The target was a WYL domain-containing protein.

Target sequence: MSKVDRAPENNGTDAEDPEVNHAVIAAIAAAIRDVEWFRFDDRGTSRLVEPYRLLSWQRRWYLVGRDPVSEKWDVFRADWIEPRMPTRRRFSPSPLPGGDYTAFAMHSIAASGWKVHARLRVAAPAEAVLARINHAVGVVESISDTESVLVTGADSLETIAAYISMLGMDFTVESPAAPIPHLRHLADVYLRATNVDGK

Starting minibinder sequence: GYLNIEASFFSKEQREEFLEELESYVKRKKISVDVDLDSNGFLTLRFDIDDDEEDDELLSFLFKLFEKLDGNVLDLDFDN

This is the structural model for those sequences.
Amino acid sequence: MSKVDRAPENNGTDAEDPEVNHAVIAAIAAAIRDVEWFRFDDRGTSRLVEPYRLLSWQRRWYLVGRDPVSEKWDVFRADWIEPRMPTRRRFSPSPLPGGDYTAFAMHSIAASGWKVHARLRVAAPAEAVLARINHAVGVVESISDTESVLVTGADSLETIAAYISMLGMDFTVESPAAPIPHLRHLADVYLRATNVDGK
Amino acid sequence: GYLNIEASFFSKEQREEFLEELESYVKRKKISVDVDLDSNGFLTLRFDIDDDEEDDELLSFLFKLFEKLDGNVLDLDFDN
Repeated sequence: MSKVDRAPENNGTDAEDPEVNHAVIAAIAAAIRDVEWFRFDDRGTSRLVEPYRLLSWQRRWYLVGRDPVSEKWDVFRADWIEPRMPTRRRFSPSPLPGGDYTAFAMHSIAASGWKVHARLRVAAPAEAVLARINHAVGVVESISDTESVLVTGADSLETIAAYISMLGMDFTVESPAAPIPHLRHLADVYLRATNVDGK
Repeated sequence: GYLNIEASFFSKEQREEFLEELESYVKRKKISVDVDLDSNGFLTLRFDIDDDEEDDELLSFLFKLFEKLDGNVLDLDFDN
């Protein structure tokens, strides 16, 4: 007797107003443009950083910044940021070690935002990988006409394995090691499923 | 100065819709933009910006549009 019922009440949109969230992102962008120290609360903890880049990935926004005292580079979730008054104090930019902000951010996001990630070396050109894997699954870096790297991540091993299964090409896991046992398990499952002799 | 964005989208269809809405907006606001799409499907946008109020409106528009269409912003930077 399941009389139906009612829909969920969702306005999970926060009553907090999405425009306030976009205003936070705009405040960060202005500090980057003006090369000014950015002061903010990060889940209640006061922070002062040199802001360098903004990125968004899978509907979340991220700030790449450097603590001017510890000189540590880090990635901050913009949805956890509450900006404070503009500092109006310019800083002299320091180079990111390695120089690649996107790679830094993606690895940091994987460590703090995704539960699982993988960097795969694929024995195919980037164009072939992109024909199989859409851009929302990950970032593809071209190495040569015959080789590329796919960086991907998700909240579970099952989801990342599904992304990887779309590839259909030879690859190796460059890092980290964590996905490897799950991928081996799935390979074994597939081998058993396709053994028509019933061994 | 300039606003530079590198982005990717889940599907070609979402990218095309993004570009159509962007074109309408920049034409209406008389904003200059250079658009490049590489062979790997990464979109590079370079906006000519020189007024802080217009910059904030552009950024708000872009952030909402990327969110609507599930775009990933792989880099966002400002230069002269």

All structures and binding effects described here were computed rather than measured.

## Design 1: D77G

Following D77G, predicted affinity for the target increased greatly over that of the starting binder. D77, on the binder's fourth strand, had rested against target R53 and formed a salt bridge with it. Glycine only grazed R53, while binder D52 gained packing against target R33. These contacts did not readily explain so large a gain. The variant became the template, the best design so far and the basis for further mutations.

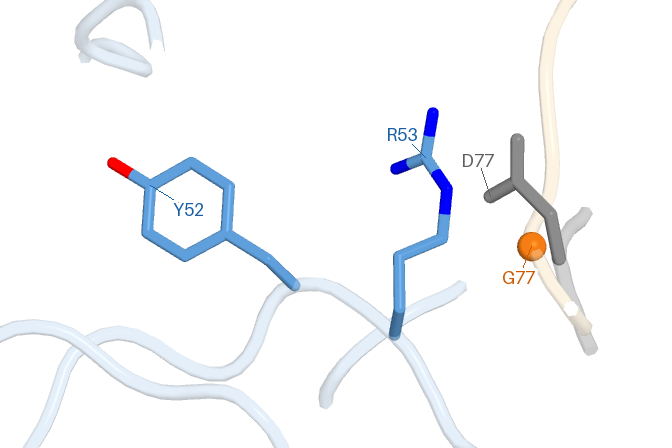
D77G, with the old side chain in gray, the new residue in orange and target Y52 and R53 in blue. Throughout, dashed lines are the polar contacts of just the one model drawn; the description keeps to bonds found in a majority of the models.

## Design 2: D75R

Judged against the template, D75R conferred greatly diminished predicted binding. Also on the fourth strand, D75 had packed against target R53 and formed a salt bridge with it. With arginine there, the binder could not be placed reliably on the target. The charge reversal probably turned an attraction into a repulsion, and D75 was kept.

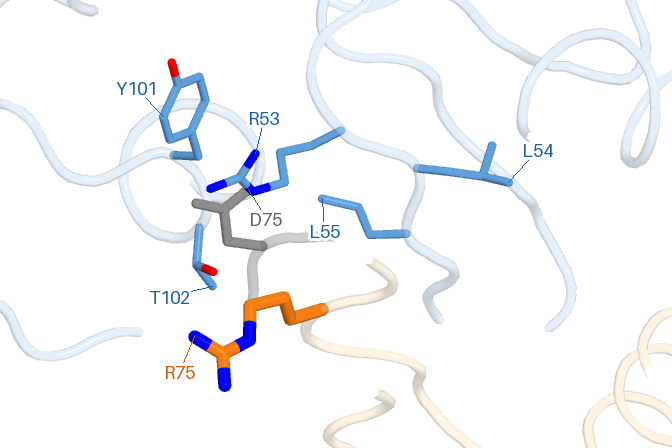
D75R beside target R53, L54, L55, Y101 and T102.

## Design 3: L59V

The modelled grip of the L59V variant neither tightened nor loosened appreciably. On the binder's second helix, leucine had scarcely reached target A29, whereas valine packed against it, and binder F63 picked up target V20. The added hydrophobic contact brought no clear benefit, so the template stayed unchanged.

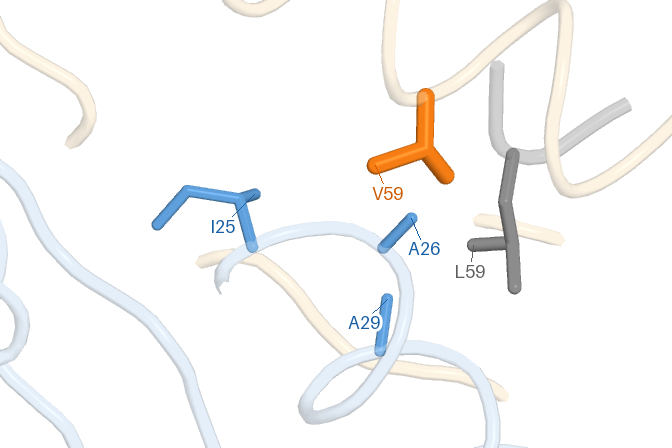
L59V with target I25, A26 and A29.

## Design 4: F78E

Predicted affinity following F78E fell far below the template's. F78, on the binder's fourth strand, had lain against I32 and R33 of a target helix, and the glutamate variant found no dependable binding position. Although glutamate can pair with arginine, this site appeared to need a broad nonpolar surface against the isoleucine and the arginine's hydrocarbon stem. The mutation was dropped.

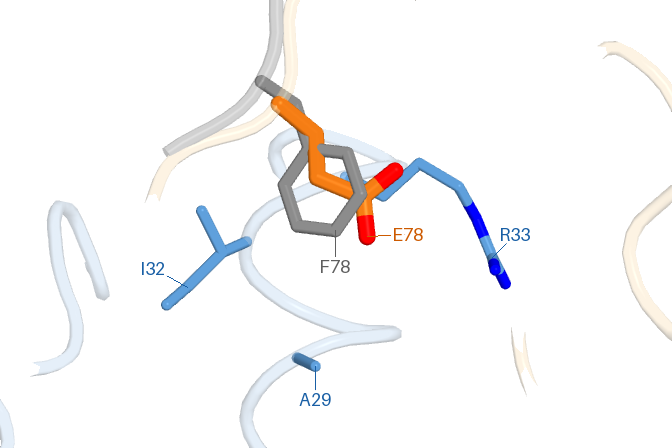
F78E, laid onto the template's pose, with target A29, I32 and R33.

## Design 5: F63D+N72M+F78M

Relative to the template, F63D+N72M+F78M conferred much weaker computed binding. Binder F63, on the second helix, had contacted target I25 and W61. On the fourth strand, N72 had leaned on target W57 and hydrogen-bonded to the backbone of target Q58, while F78 had covered target I32 and R33.

The variant's placement was too uncertain to assign new contacts. A charge in a hydrophobic patch, a lost hydrogen bond and a missing aromatic ring were all plausible costs, but they could not be separated. None of the mutations was kept.

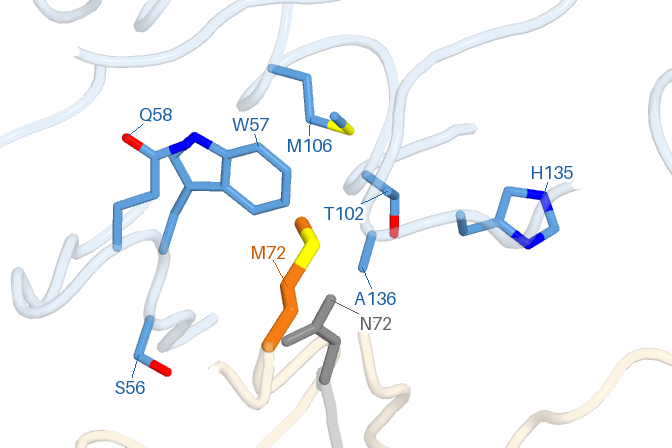
N72M with nearby target residues, including S56, W57 and Q58.

## Design 6: F78A

The predicted grip of the F78A variant loosened sharply. Alanine still touched target I32 and R33, as phenylalanine had. Binder I49 gained packing on target R33 as binder D52 lost it, and binder L59 and F63 settled against target A29. A methyl group buries much less surface than a phenyl ring, which probably explained why reaching the same neighbours was not enough. The template retained F78.

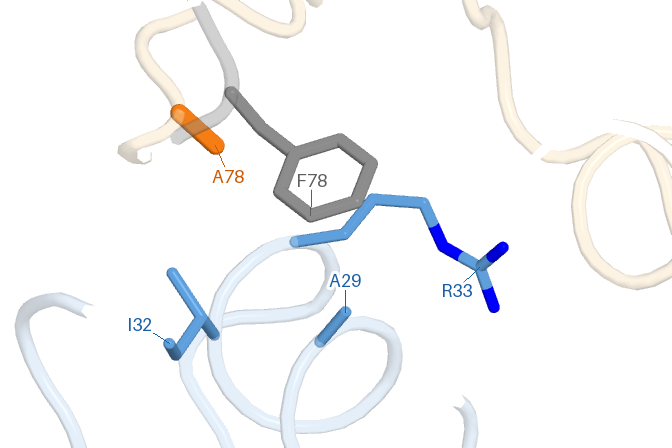
F78A facing target A29, I32 and R33.

## Design 7: L76F

With the template as reference, computed affinity decreased greatly following L76F. Binder L76 had packed against target L54 and joined it through a backbone hydrogen bond between strands. Phenylalanine preserved both interactions and also reached target A29. Other contacts appeared, including those of binder G71 and V73 with target S56, but binder D75 lost its packing on target R53. The bulkier ring may have strained the strand pairing, though the contacts alone did not account for the loss. L76 stayed.

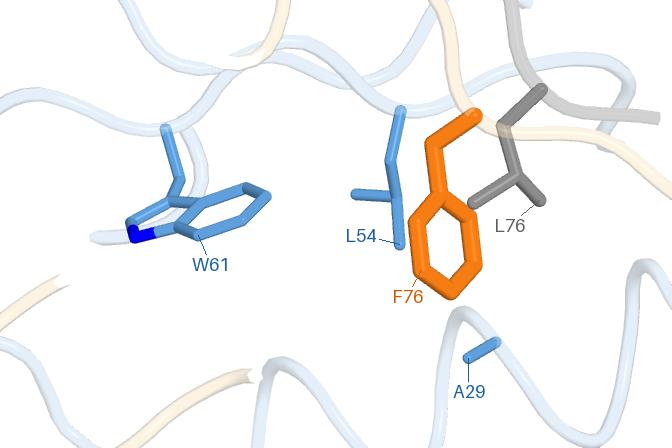
L76F among target A29, L54 and W61.

## Design 8: D55S+L59V+S60L

Judged against the template, D55S+L59V+S60L conferred improved predicted binding. All lay on the binder's second helix. S55 hydrogen-bonded to target R33, which D55 had only brushed in the template, and V59 closed up against target A29. L60 packed against target H22 and A26, where serine had made no lasting contact. The binder shifted, and its E67 gained a hydrogen bond to target W61.

Because L59V alone had been neutral, the gain probably required D55S, S60L or both. The new hydrogen bonds and wider hydrophobic coverage could each have contributed. This design became the template.

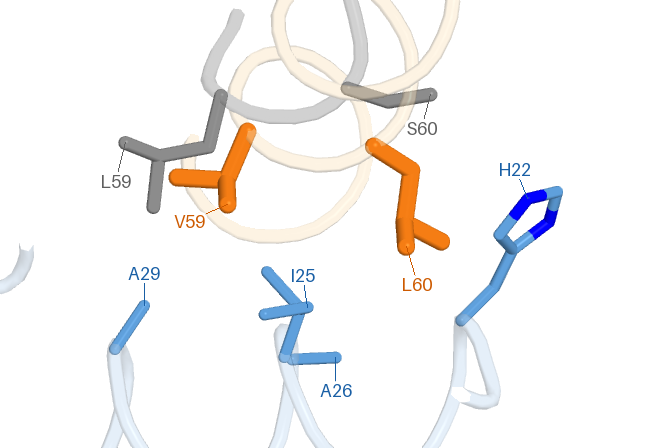
L59V and S60L with target H22, I25, A26 and A29.

## Design 9: F9L+F10I+N72S

The modelled grip of the F9L+F10I+N72S variant loosened relative to the new template. In a binder loop, position 9 went from no steady contact to grazing target N134, and position 10 from glancing contacts to packing on target A136. However, S72 lacked the asparagine's packing on target W57 and its hydrogen bond to the target Q58 backbone. Binder E67 also lost its bond to target W61, and binder V73 its packing on target L55. These losses seemed to outweigh the loop contacts, though no single mutation could be blamed. The set was discarded.

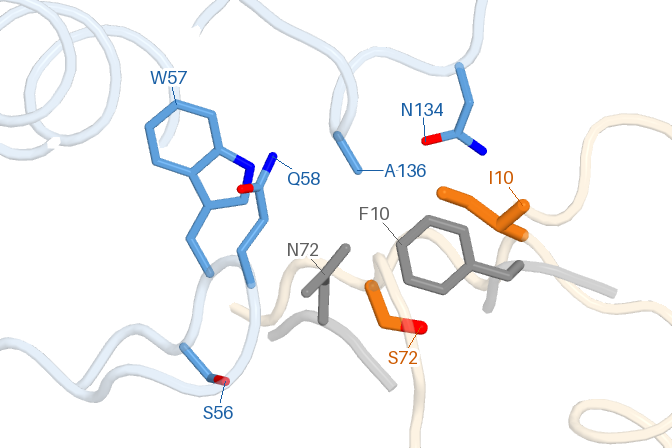
N72S and F10I with target S56, W57, Q58, N134 and A136.

## Design 10: K64E

Predicted affinity following K64E was maintained at about the template's level. Lysine, on the binder's second helix, had rested against target H22. Glutamate did likewise and added a hydrogen bond to it, suggesting that neither the sign of the charge nor this bond mattered much. The mutation was not carried forward.

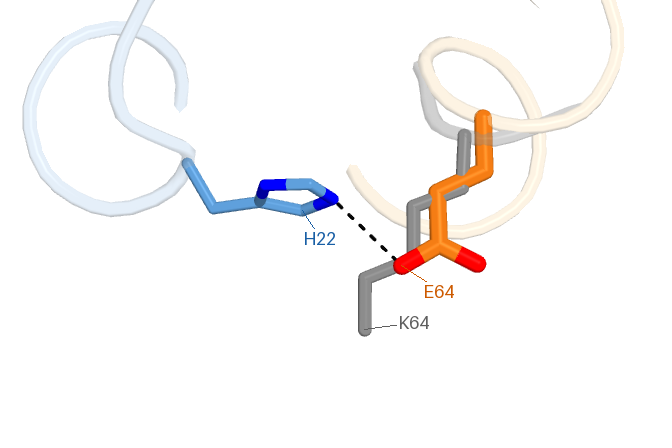
K64E next to target H22.

## Design 11: F78I

Compared with the template, F78I conferred diminished computed binding. Isoleucine contacted target A29, I32 and R33, just as phenylalanine did in this template, and binder N80 gained a hydrogen bond to the target R33 backbone. Together with the alanine and glutamate results, this suggested that the site favored a large, flat ring over hydrophobicity alone. F78 was retained.

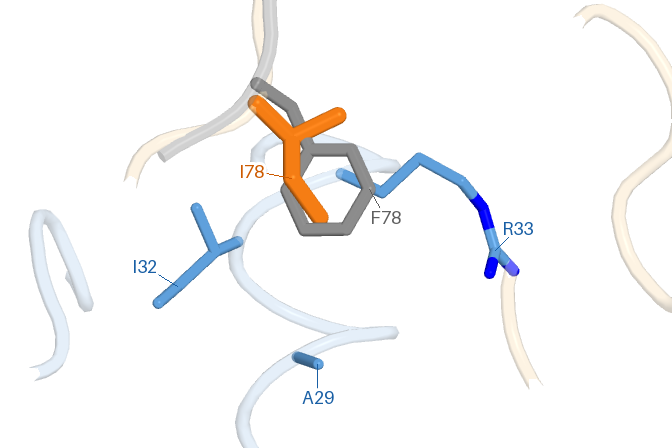
F78I beside target A29, I32 and R33.

## Design 12: F63V

The expected grip of the F63V variant stayed about as tight as the template's. Binder F63 had spanned target V20, H22, I25 and W61. Valine held only H22 and W61, while binder E67 gained a hydrogen bond to target H22. A smaller hydrophobic residue apparently sufficed here, perhaps helped by that bond. The template was left as it was.

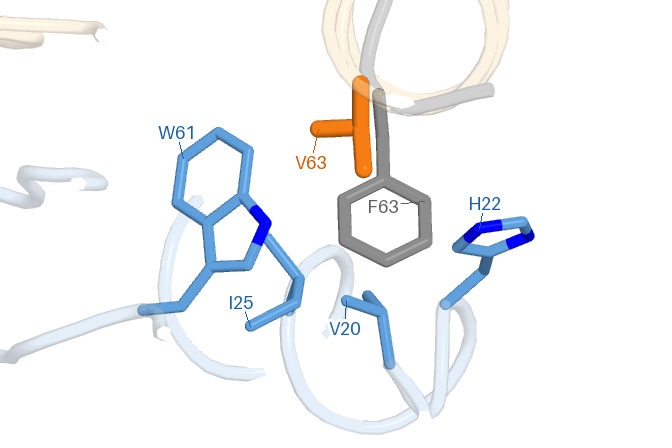
F63V with target V20, H22, I25 and W61.

## Design 13: K64L

Following K64L, computed affinity remained close to the template's. Leucine gave up the lysine's contact with target H22 without finding a stable partner, and binder L60 lost its packing on target A26. As with K64E, the result implied that binder position 64 contributed little. The mutation was not adopted.

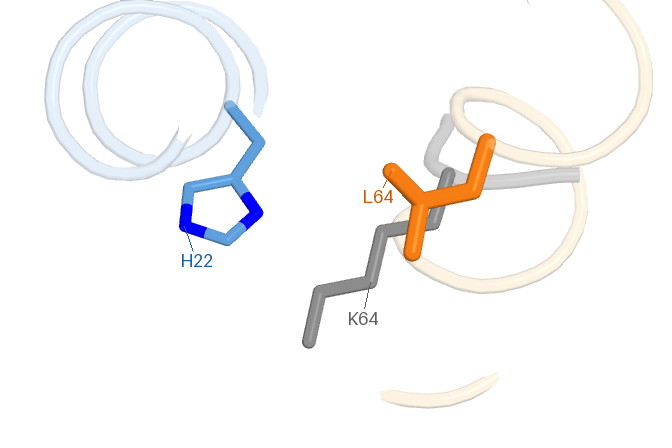
K64L shown with target H22.

## Design 14: D75Y

Judged against the template, D75Y conferred weaker predicted binding. Tyrosine packed against target R53 and Y101 but could not replace the aspartate's salt bridge to R53. The binder shifted, bringing its F66 to target S56 and its L74 to target S56 and W61. Meanwhile, binder L60 lost target A26, and binder N72 lost target W57 and Q58. Like D75R, this pointed to a preference for negative charge opposite R53, although the shift may also have been costly. D75 stayed.

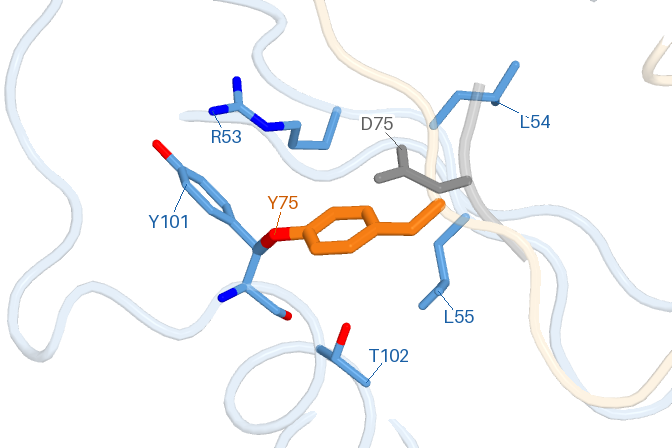
D75Y with target R53, L54, L55, Y101 and T102.

## Design 15: N72D

The modelled grip of the N72D variant was neither clearly tighter nor looser than the template's. Aspartate, similar in shape to asparagine, kept the packing on target W57 and the hydrogen bond to the target Q58 backbone. The added charge seemed tolerable with those contacts intact. The template was unchanged.

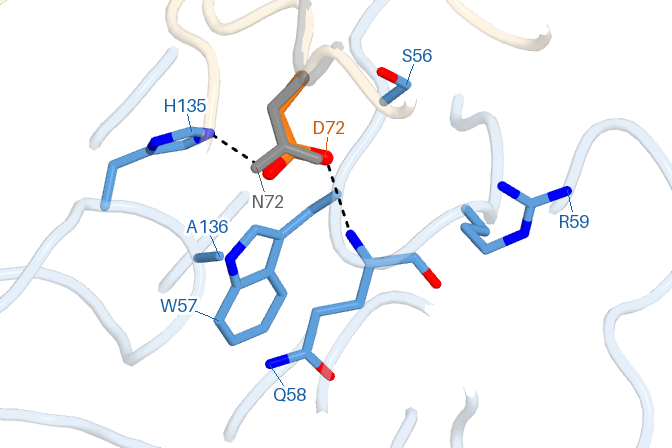
N72D with nearby target residues, including W57, Q58 and R59.

## The best design and the target's preferences

Design 8 was the best overall, carrying D55S+L59V+S60L+D77G. It had a confidently modelled interface and was predicted to bind far better than the starting binder.

Final sequence: GYLNIEASFFSKEQREEFLEELESYVKRKKISVDVDLDSNGFLTLRFDIDDDEESDELVLFLFKLFEKLDGNVLDLGFDN

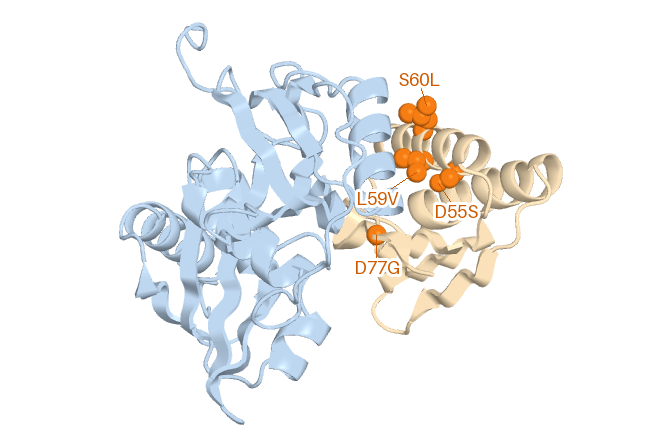
The final complex, with the target in pale blue, the binder in pale orange and side chains that differ from the start as orange spheres.

The predictions favored a binder strand paired with the target's strand, through backbone hydrogen bonds from binder V73 to target S56 and binder L76 to target L54. Along the binder strand, they preferred aspartate at 75 opposite target R53, leucine at 76, glycine over aspartate at 77, and phenylalanine at 78 against target A29, I32 and R33. Asparagine or aspartate served at 72, beside target W57 and Q58.

On the binder's second helix, the favored combination was a small polar S55 near target R33 with hydrophobic V59 and L60 against target H22, A26 and A29. Binder position 63 accepted phenylalanine or valine, and 64 tolerated either charge or leucine. Salt bridges from binder D52 and D56 to target R33, and from binder D70 to target R59, were present but untested.

The predictions argued against removing the acid at binder position 75, placing a bulky ring at 76, or trading the ring at 78 for a smaller or charged side chain, even when new contacts appeared elsewhere.